# A nanobody against Nod factor export ATP-binding protein I

The target is the bacterial Nod factor export ATP-binding protein I.

Target sequence: MDVVVGKNLTKYYKKFKALDSANFEIKEGECFGFLGPNGAGKTTIMGMIYGFITLSEGEIKIFGIKIDEKTLPKLKRRIGVIPQDNNLDPDLNVLENLIVYARYFDISKNEAIRRAKELLKFVKLEEWSKINVRKLSGGMQRKLIFARGLINDPDIIILDEPTTGLDPRSRRQIWDKIEVLKHSGKTLILTTHYMEEAEKLCDRLAIMDKGKILIIDTPQNLSIKFGGNLEHVYLNMTEG

Starting nanobody, numbered sequentially along the chain: EVQLVESGGGLVQAGGSLRLSCVASGIDIIDSLLAWYRQPPGNERDWVATIVIVLRVYADSVKGRFTVSRDNAKNTLYLQMNSLEPEDTATYYCWDSNNRIWGQGTLVTVSS

The two are predicted to dock like this:
Amino acid sequence: MDVVVGKNLTKYYKKFKALDSANFEIKEGECFGFLGPNGAGKTTIMGMIYGFITLSEGEIKIFGIKIDEKTLPKLKRRIGVIPQDNNLDPDLNVLENLIVYARYFDISKNEAIRRAKELLKFVKLEEWSKINVRKLSGGMQRKLIFARGLINDPDIIILDEPTTGLDPRSRRQIWDKIEVLKHSGKTLILTTHYMEEAEKLCDRLAIMDKGKILIIDTPQNLSIKFGGNLEHVYLNMTEG
Amino acid sequence: EVQLVESGGGLVQAGGSLRLSCVASGIDIIDSLLAWYRQPPGNERDWVATIVIVLRVYADSVKGRFTVSRDNAKNTLYLQMNSLEPEDTATYYCWDSNNRIWGQGTLVTVSS
């Protein structure tokens, strides 16, 4: 079943066409990736899916429901977002960042505490629960942002460049957590510009450049089709 | 040694409720990907529900009627089954994906 369907997605910023008639479908339970250089349209597509970027043309359906002003609030309750940027509340401790965030999903205080403690154990931050987030390393902050994105038990989990800027050990730790999510049966949507990340984590991926989706296929089929690894495919498709 | 023991099955009338338990030993279930499966008489095992951390996923046939949960202090997995229908009649098994271990099963019979 297709849980996200994008049809002729187009975005103008004045005369600049940031996204040009993009089409894709994401199946229930898969990890679908958008791979491309910065400026390729990945952020625009992700912003359209979780509703902070409006379409100029086309439509998006999530669970068969067209996204618009009336439907988006209900749909957001079923979506978890793990953004690239650190947007933790610097005035709150580790546990408080999760509990306050749960408020947006009408989760009771007692349930929020219970979920937050389980999530902190999952990302190995339980011992830090009373520490202000300003004192966490960048890798630890990334783990907290990861845990926060799961607090609402989402049906779709969006991971926006989840390991950019991390050292190799921290990157592998995040990849291990993403693998757990993949095996849970949840639908994952991943943006990345790292070929290894896309190849390791994605069941299918869309290669993007200059606001267009160039091809959608499995990493394996792309490698076979171009006689190489995913890096060769990416460079052949995106080089000007 | 990992062991899973189900209990709570029995005979119930259609529309009724049951709560199944699966007690785990030899593992800490908080980090495990755990699932309930069921095997109707004369059929293969069908997936029912999965739980990992706070995440819960259900088969379409049981959504809204069944709830999977766990109690980490008791190292126990639960399946709360409401609005039971005769087609829910099956032997219910818990499954630990990490160790690839099944429980012995508990029989649920739903009469009309």

Every structure and outcome here is predicted, and none is measured.

## Leu33 to Ala, Ile53 to Leu and Leu55 to Asp

The starting design is the first incumbent, the best design so far. Its CDR1 residue Leu33, which rests on target His183, becomes Ala. In CDR2, Ile53, against target Phe122, becomes Leu, and Leu55, against target Lys186, becomes Asp.

What these edits do, in essence, is sharply reduce predicted binding. The mutant has no reliable bound position, and the incumbent stays. Lost nonpolar contact is a plausible cause, but no single edit can be blamed.

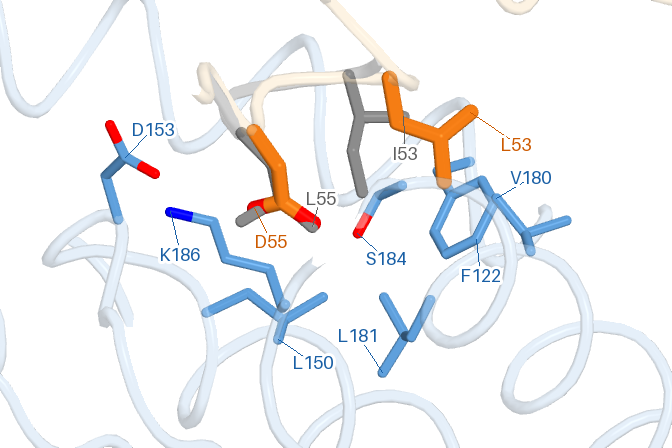
Leu55 to Asp and Ile53 to Leu are laid onto the earlier pose near target Phe122 and Lys186, with old side chains gray, new ones orange and target residues blue. These views use one predicted model apiece and draw its polar contacts as dashes; some don't hold up in repeat predictions, and the text doesn't count them.

## Val54 to Glu

Binder Val54, in CDR2, lies against target Arg115, Leu119 and Leu150, all in helices. It becomes Glu.

In the model, this edit renders the binder far less sticky toward the target, and it is dropped. No convincing complex emerges. Burying a carboxylate beside leucines probably costs more than pairing with the arginine could repay.

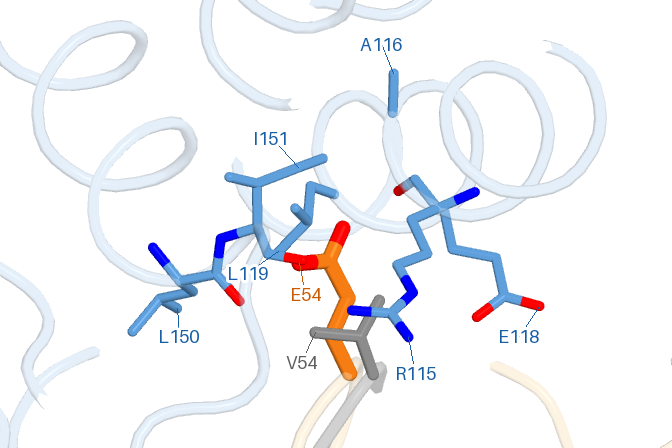
Val54 to Glu is overlaid on the earlier pose among target Arg115, Leu119 and Leu150.

## Arg56 to Lys

Binder Arg56, whose CDR2 backbone hydrogen-bonds to target Asp153 and Lys186, becomes Lys.

In summary, the edit is a predicted improvement, and this mutant becomes the incumbent. Lysine keeps the positive charge and the same backbone bonds, so the contacts do not explain the gain.

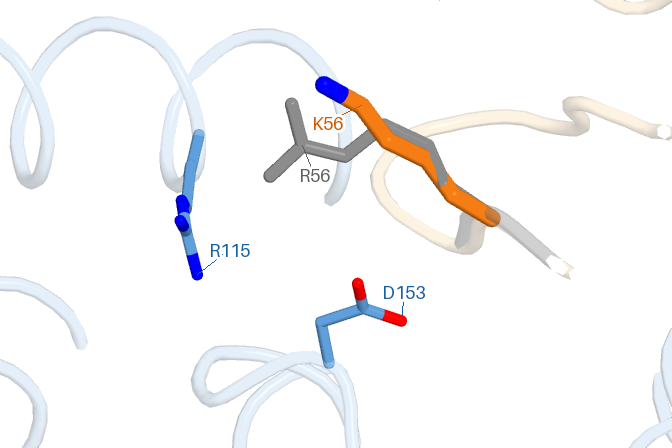
Arg56 to Lys is shown with target Arg115 and Asp153.

## Ile53 to Val and Val57 to Ile

Binder Ile53, on target Phe122, shortens to Val. Binder Val57, on the target loop residues Gly185 and Lys186, lengthens to Ile.

In short, the prediction is weaker binding, so neither edit is kept. Val53 touches target Glu118, Leu119 and Phe122. Ile57 meets target Ser184 and Lys186, and binder Leu33 also reaches that serine. The larger residue at 57 may fit the loop less well, though the paired edits leave this uncertain.

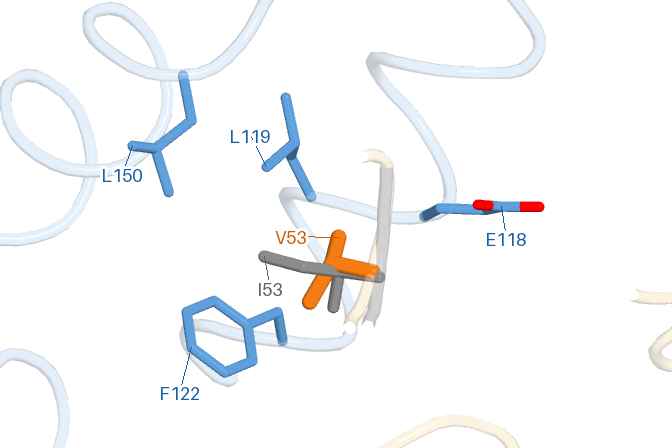
Ile53 to Val is shown beside target Glu118, Leu119 and Phe122.

## Asp31 to Tyr and Val54 to Trp

Binder Asp31, in CDR1, only grazes target Lys121 and becomes Tyr. Binder Val54, against target Arg115 and Leu119, becomes Trp.

With these edits, affinity is expected to fall steeply, and the incumbent stands. The mutant cannot be placed on the target with confidence. The indole may be too bulky for position 54, although the tyrosine could also contribute.

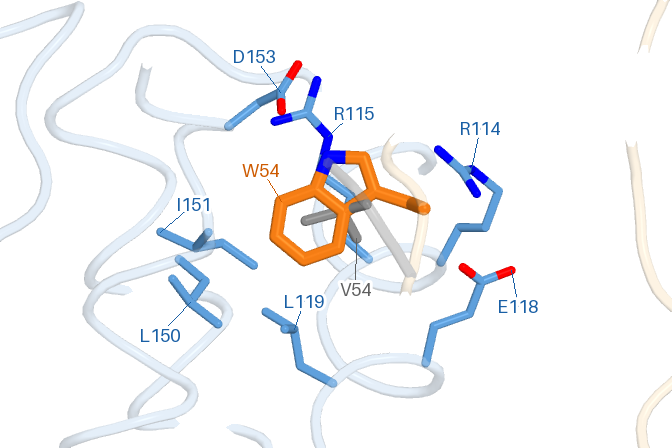
Val54 to Trp is shown among target Arg115, Glu118, Leu119 and Leu150.

## Ile30 to Tyr, Val54 to Phe and Leu55 to Phe

Binder Ile30, on target Lys121, becomes Tyr. Binder Val54, on target Arg115 and Leu119, and binder Leu55, on target Lys186, both become Phe.

These edits seem to leave predicted affinity about intact and are not adopted. The rings keep the old partners, while Phe54 adds target Glu118, Ile151 and Asp153, and Phe55 adds target Leu150, Asp153, Pro154 and Leu181. However, binder Lys56 loses its backbone hydrogen bonds, and binder Val57 leaves target Gly185. Broader packing may be offset by these losses.

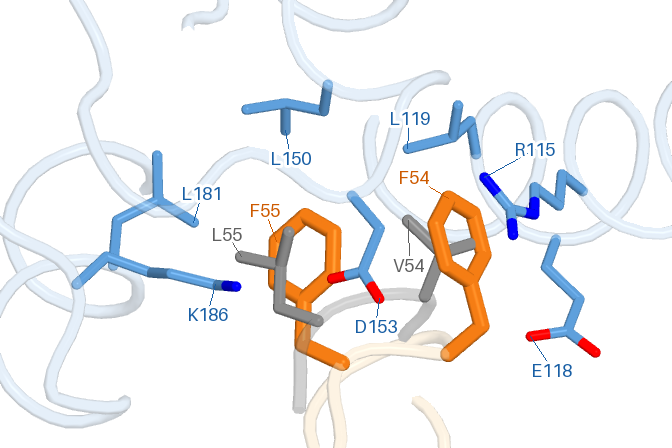
Val54 to Phe and Leu55 to Phe are shown with target Arg115, Leu119, Leu150, Asp153 and Lys186.

## Val54 to Pro

Proline replaces binder Val54 where it meets target Arg115 and Leu119.

The basic effect is a large loss of computed binding, and the edit is discarded. No dependable binding mode is found. Proline is nonpolar and close to valine in size, so its restricted backbone and missing amide hydrogen are the likely difficulties.

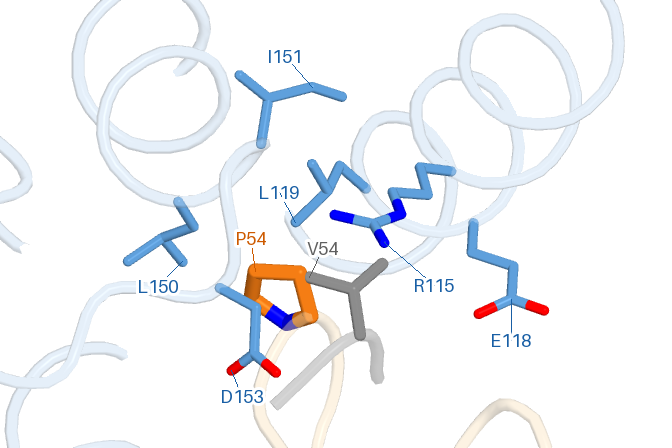
Val54 to Pro is laid onto the earlier pose near target Arg115, Leu119 and Leu150.

## Leu33 to Phe, Ile53 to Pro and Lys56 to Arg

Binder Leu33, on target His183, becomes Phe, and binder Ile53, on target Phe122, becomes Pro. Binder Lys56, backbone-bonded to target Asp153 and Lys186, reverts to Arg.

As modelled, the edits make the binder cling far less well, and the incumbent remains. The bound arrangement is uncertain. Since the starting design accommodates Arg56, suspicion falls mainly on proline distorting CDR2 or phenylalanine crowding the histidine.

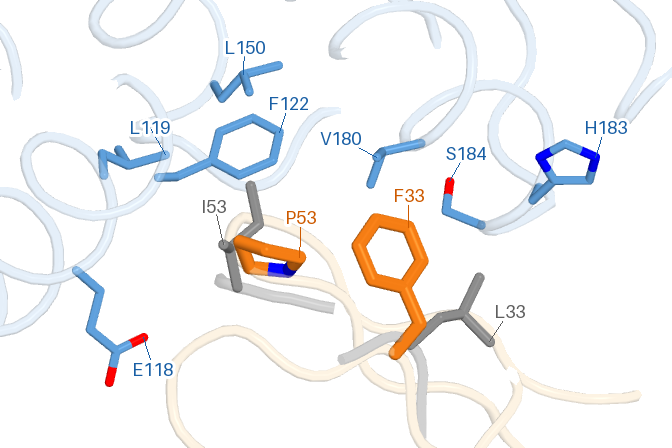
Leu33 to Phe and Ile53 to Pro are overlaid on the earlier pose near target Phe122 and His183.

## Thr50 to Leu and Val57 to Tyr

Binder Thr50, in CDR2, touches target Ser184 and becomes Leu. Binder Val57, on target Gly185 and Lys186, becomes Tyr.

In sum, the pair is a major predicted setback and is not retained. The model settles on no trustworthy complex. Both edits add bulk against the same target loop, which suggests crowding by either or both.

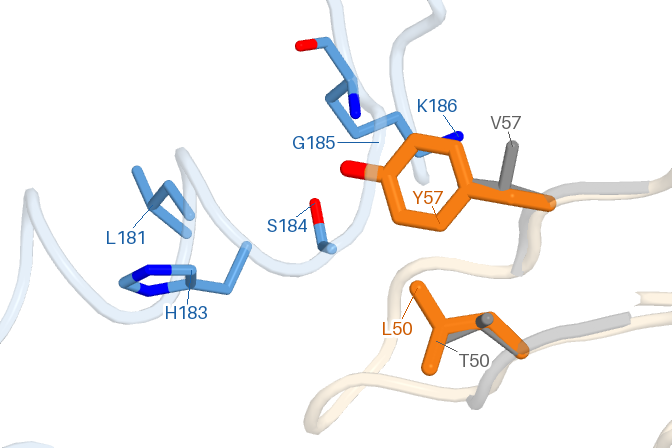
Val57 to Tyr and Thr50 to Leu are laid onto the earlier pose beside target Ser184, Gly185 and Lys186.

## Val54 to Ile

Binder Val54, against target Arg115 and Leu119, grows by one carbon to Ile.

Put briefly, little change in binding is predicted, and valine stays. Ile54 additionally reaches target Glu118 and Ile151. Meanwhile binder Asp28 loses its salt bridge to target Lys121, and binder Asn72 its hydrogen bond to target Glu118. Again, added packing appears to trade against polar bonds elsewhere.

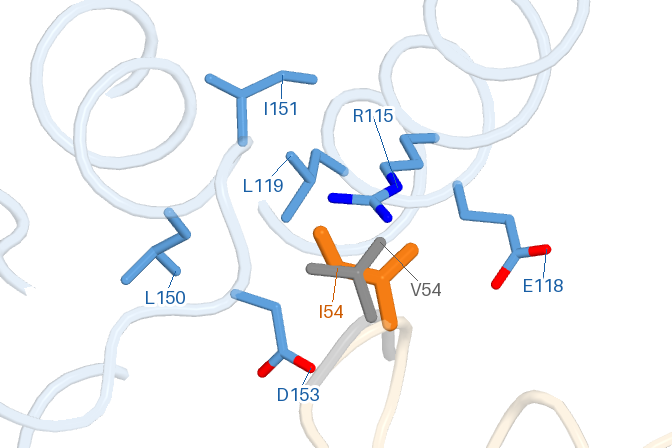
Val54 to Ile is shown among target Arg115, Glu118, Leu119 and Ile151.

## Ser97 to His

Binder Ser97, in CDR3, has no consistent contact with the target. It becomes His.

With this edit, affinity is expected to increase, and the mutant takes over as incumbent. His97 lies against target His183. The imidazole probably spans a gap that serine cannot, bringing CDR3 into the interface.

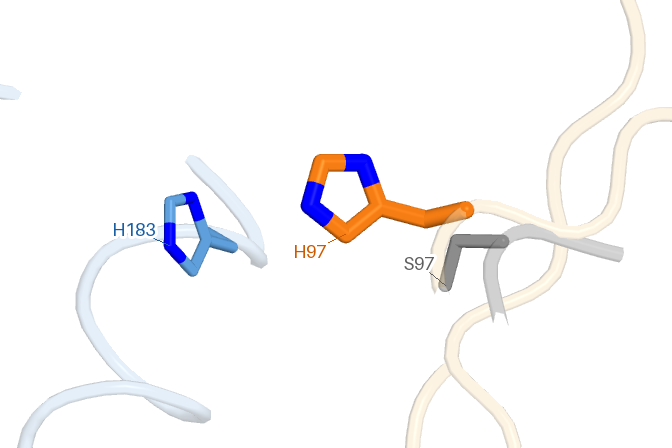
Ser97 to His is shown with target His183.

## Ile30 to Leu and Ile53 to Val

Binder Ile30, on target Lys121, becomes Leu, and binder Ile53, on target Phe122, becomes Val.

The pair appears to enhance predicted affinity and is carried forward. Leu30 adds target Glu118, and Val53 adds target Glu118 and Leu119, although binder Val52 loses touch with target Ser184. A closer fit along the target helix is a likely reason. Val53 makes the same contacts in the unfavorable pairing with Ile57, so its value may depend on the surrounding edits.

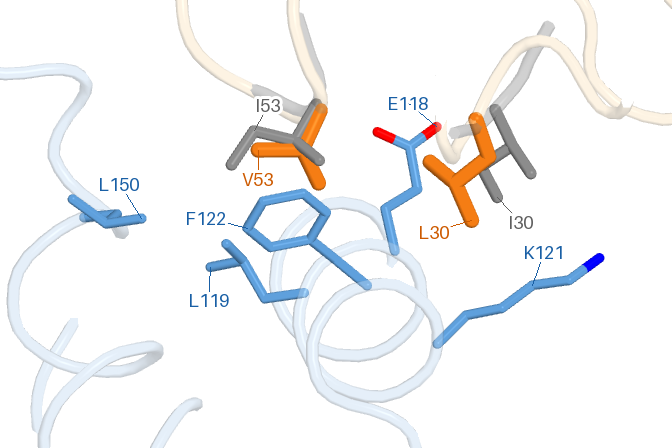
Ile53 to Val and Ile30 to Leu are shown with target Glu118, Leu119, Lys121 and Phe122.

## Leu30 to Phe, Leu55 to Glu and Lys56 to Leu

Binder Leu30, on target Glu118 and Lys121, becomes Phe. Binder Leu55, on target Lys186, becomes Glu, and binder Lys56, backbone-bonded to target Asp153 and Lys186, becomes Leu.

What the edits amount to is much weaker predicted binding, and the incumbent is unchanged. No credible docked structure results. Adding an acid and removing a base near target Asp153 may cause repulsion, although the phenylalanine's share is unknown.

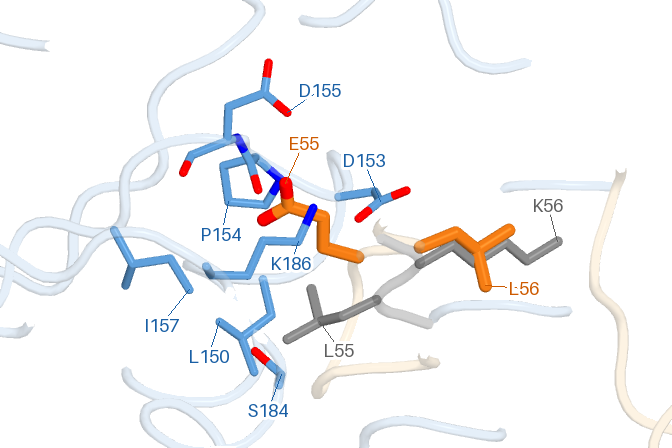
Leu55 to Glu and Lys56 to Leu are overlaid on the earlier pose near target Leu150, Asp153 and Lys186.

## Arg100 to Lys

Binder Arg100, a CDR3 residue without a steady target partner, becomes Lys.

In the model, the binder is about as sticky as before, and arginine is retained. Lys100 likewise makes no lasting contact, which probably explains why this conservative exchange matters little.

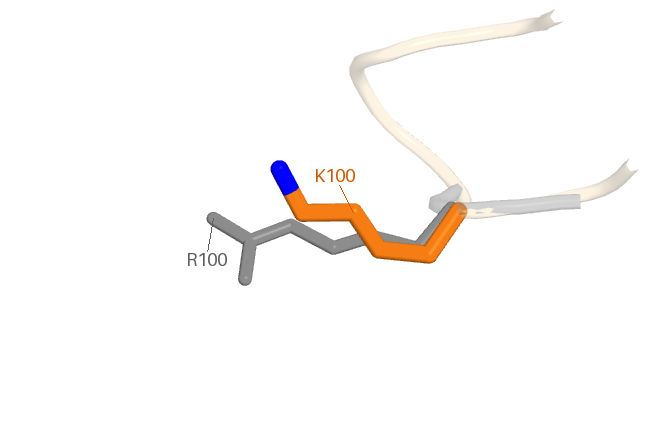
Arg100 to Lys is shown with no target residue close enough to draw.

## Asp31 to Leu, Leu33 to Val and Val57 to Ser

Binder Asp31, now in a salt bridge with target Lys124, becomes Leu. Binder Leu33, on target His183, becomes Val, and binder Val57, on target Gly185 and Lys186, becomes Ser.

Taken together, the edits are a predicted improvement, giving a new incumbent. Leu31 exchanges the salt bridge for contact with target Lys121, and Val33 stays on target His183. Ser57 hydrogen-bonds to the backbone of target Ser184 and touches the neighboring Gly185.

Elsewhere, binder Val52 regains target Ser184, binder Leu55 reaches target Asp153, and binder His97 gains a hydrogen bond to target His183. The smaller residues at 33 and 57 may let the surfaces settle closer, but the credit cannot be divided.

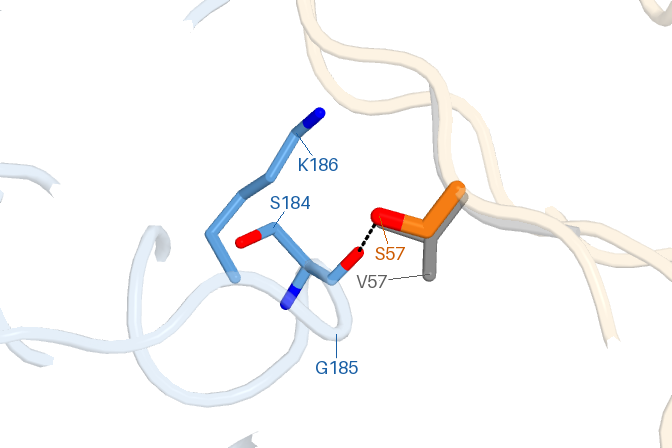
Val57 to Ser is shown beside target Ser184, Gly185 and Lys186.

## The resulting design

This last mutant is the overall best, with a confidently modelled interface and far better predicted binding than the start. It carries Ile30 to Leu, Asp31 to Leu, Leu33 to Val, Ile53 to Val, Arg56 to Lys, Val57 to Ser and Ser97 to His.

Final sequence: EVQLVESGGGLVQAGGSLRLSCVASGIDILLSVLAWYRQPPGNERDWVATIVVVLKSYADSVKGRFTVSRDNAKNTLYLQMNSLEPEDTATYYCWDHNNRIWGQGTLVTVSS

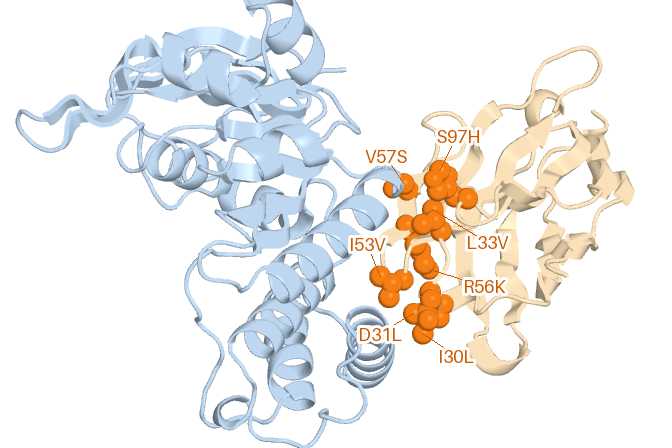
The whole final complex is shown with the target pale blue, the binder pale orange and side chains that differ from the start as orange spheres.

## What the target wants from a binder

The predictions favor an interface centered on CDR2, with modest aliphatic side chains. Binder Val53 covers target Glu118, Leu119 and Phe122; Val54 meets target Arg115, Leu119 and Leu150; and Leu55 meets target Leu150, Asp153 and Lys186. Binder position 56 supplies backbone hydrogen bonds, with Lys preferred to Arg, and a small polar Ser57 suits the target loop at Ser184.

Around this core, they favor binder Leu30 and Leu31 along target Lys121, and binder Val33 and His97 at target His183. Of the retained edits, only Lys56 and His97 are tested alone. Binder Asp28 pairs with target Lys121, while framework Arg70 and Asn72 engage target Glu118. Framework Lys63 pairs with target Glu28, although the binder's like-charged Asp60 lies close by.

The predictions argue against Glu or Pro at binder position 54. Less directly, through combined edits, they disfavor Pro at 53, Trp at 54, acids at 55 and added bulk at 50 and 57. Extra packing brings no expected gain where existing polar bonds are lost along with it.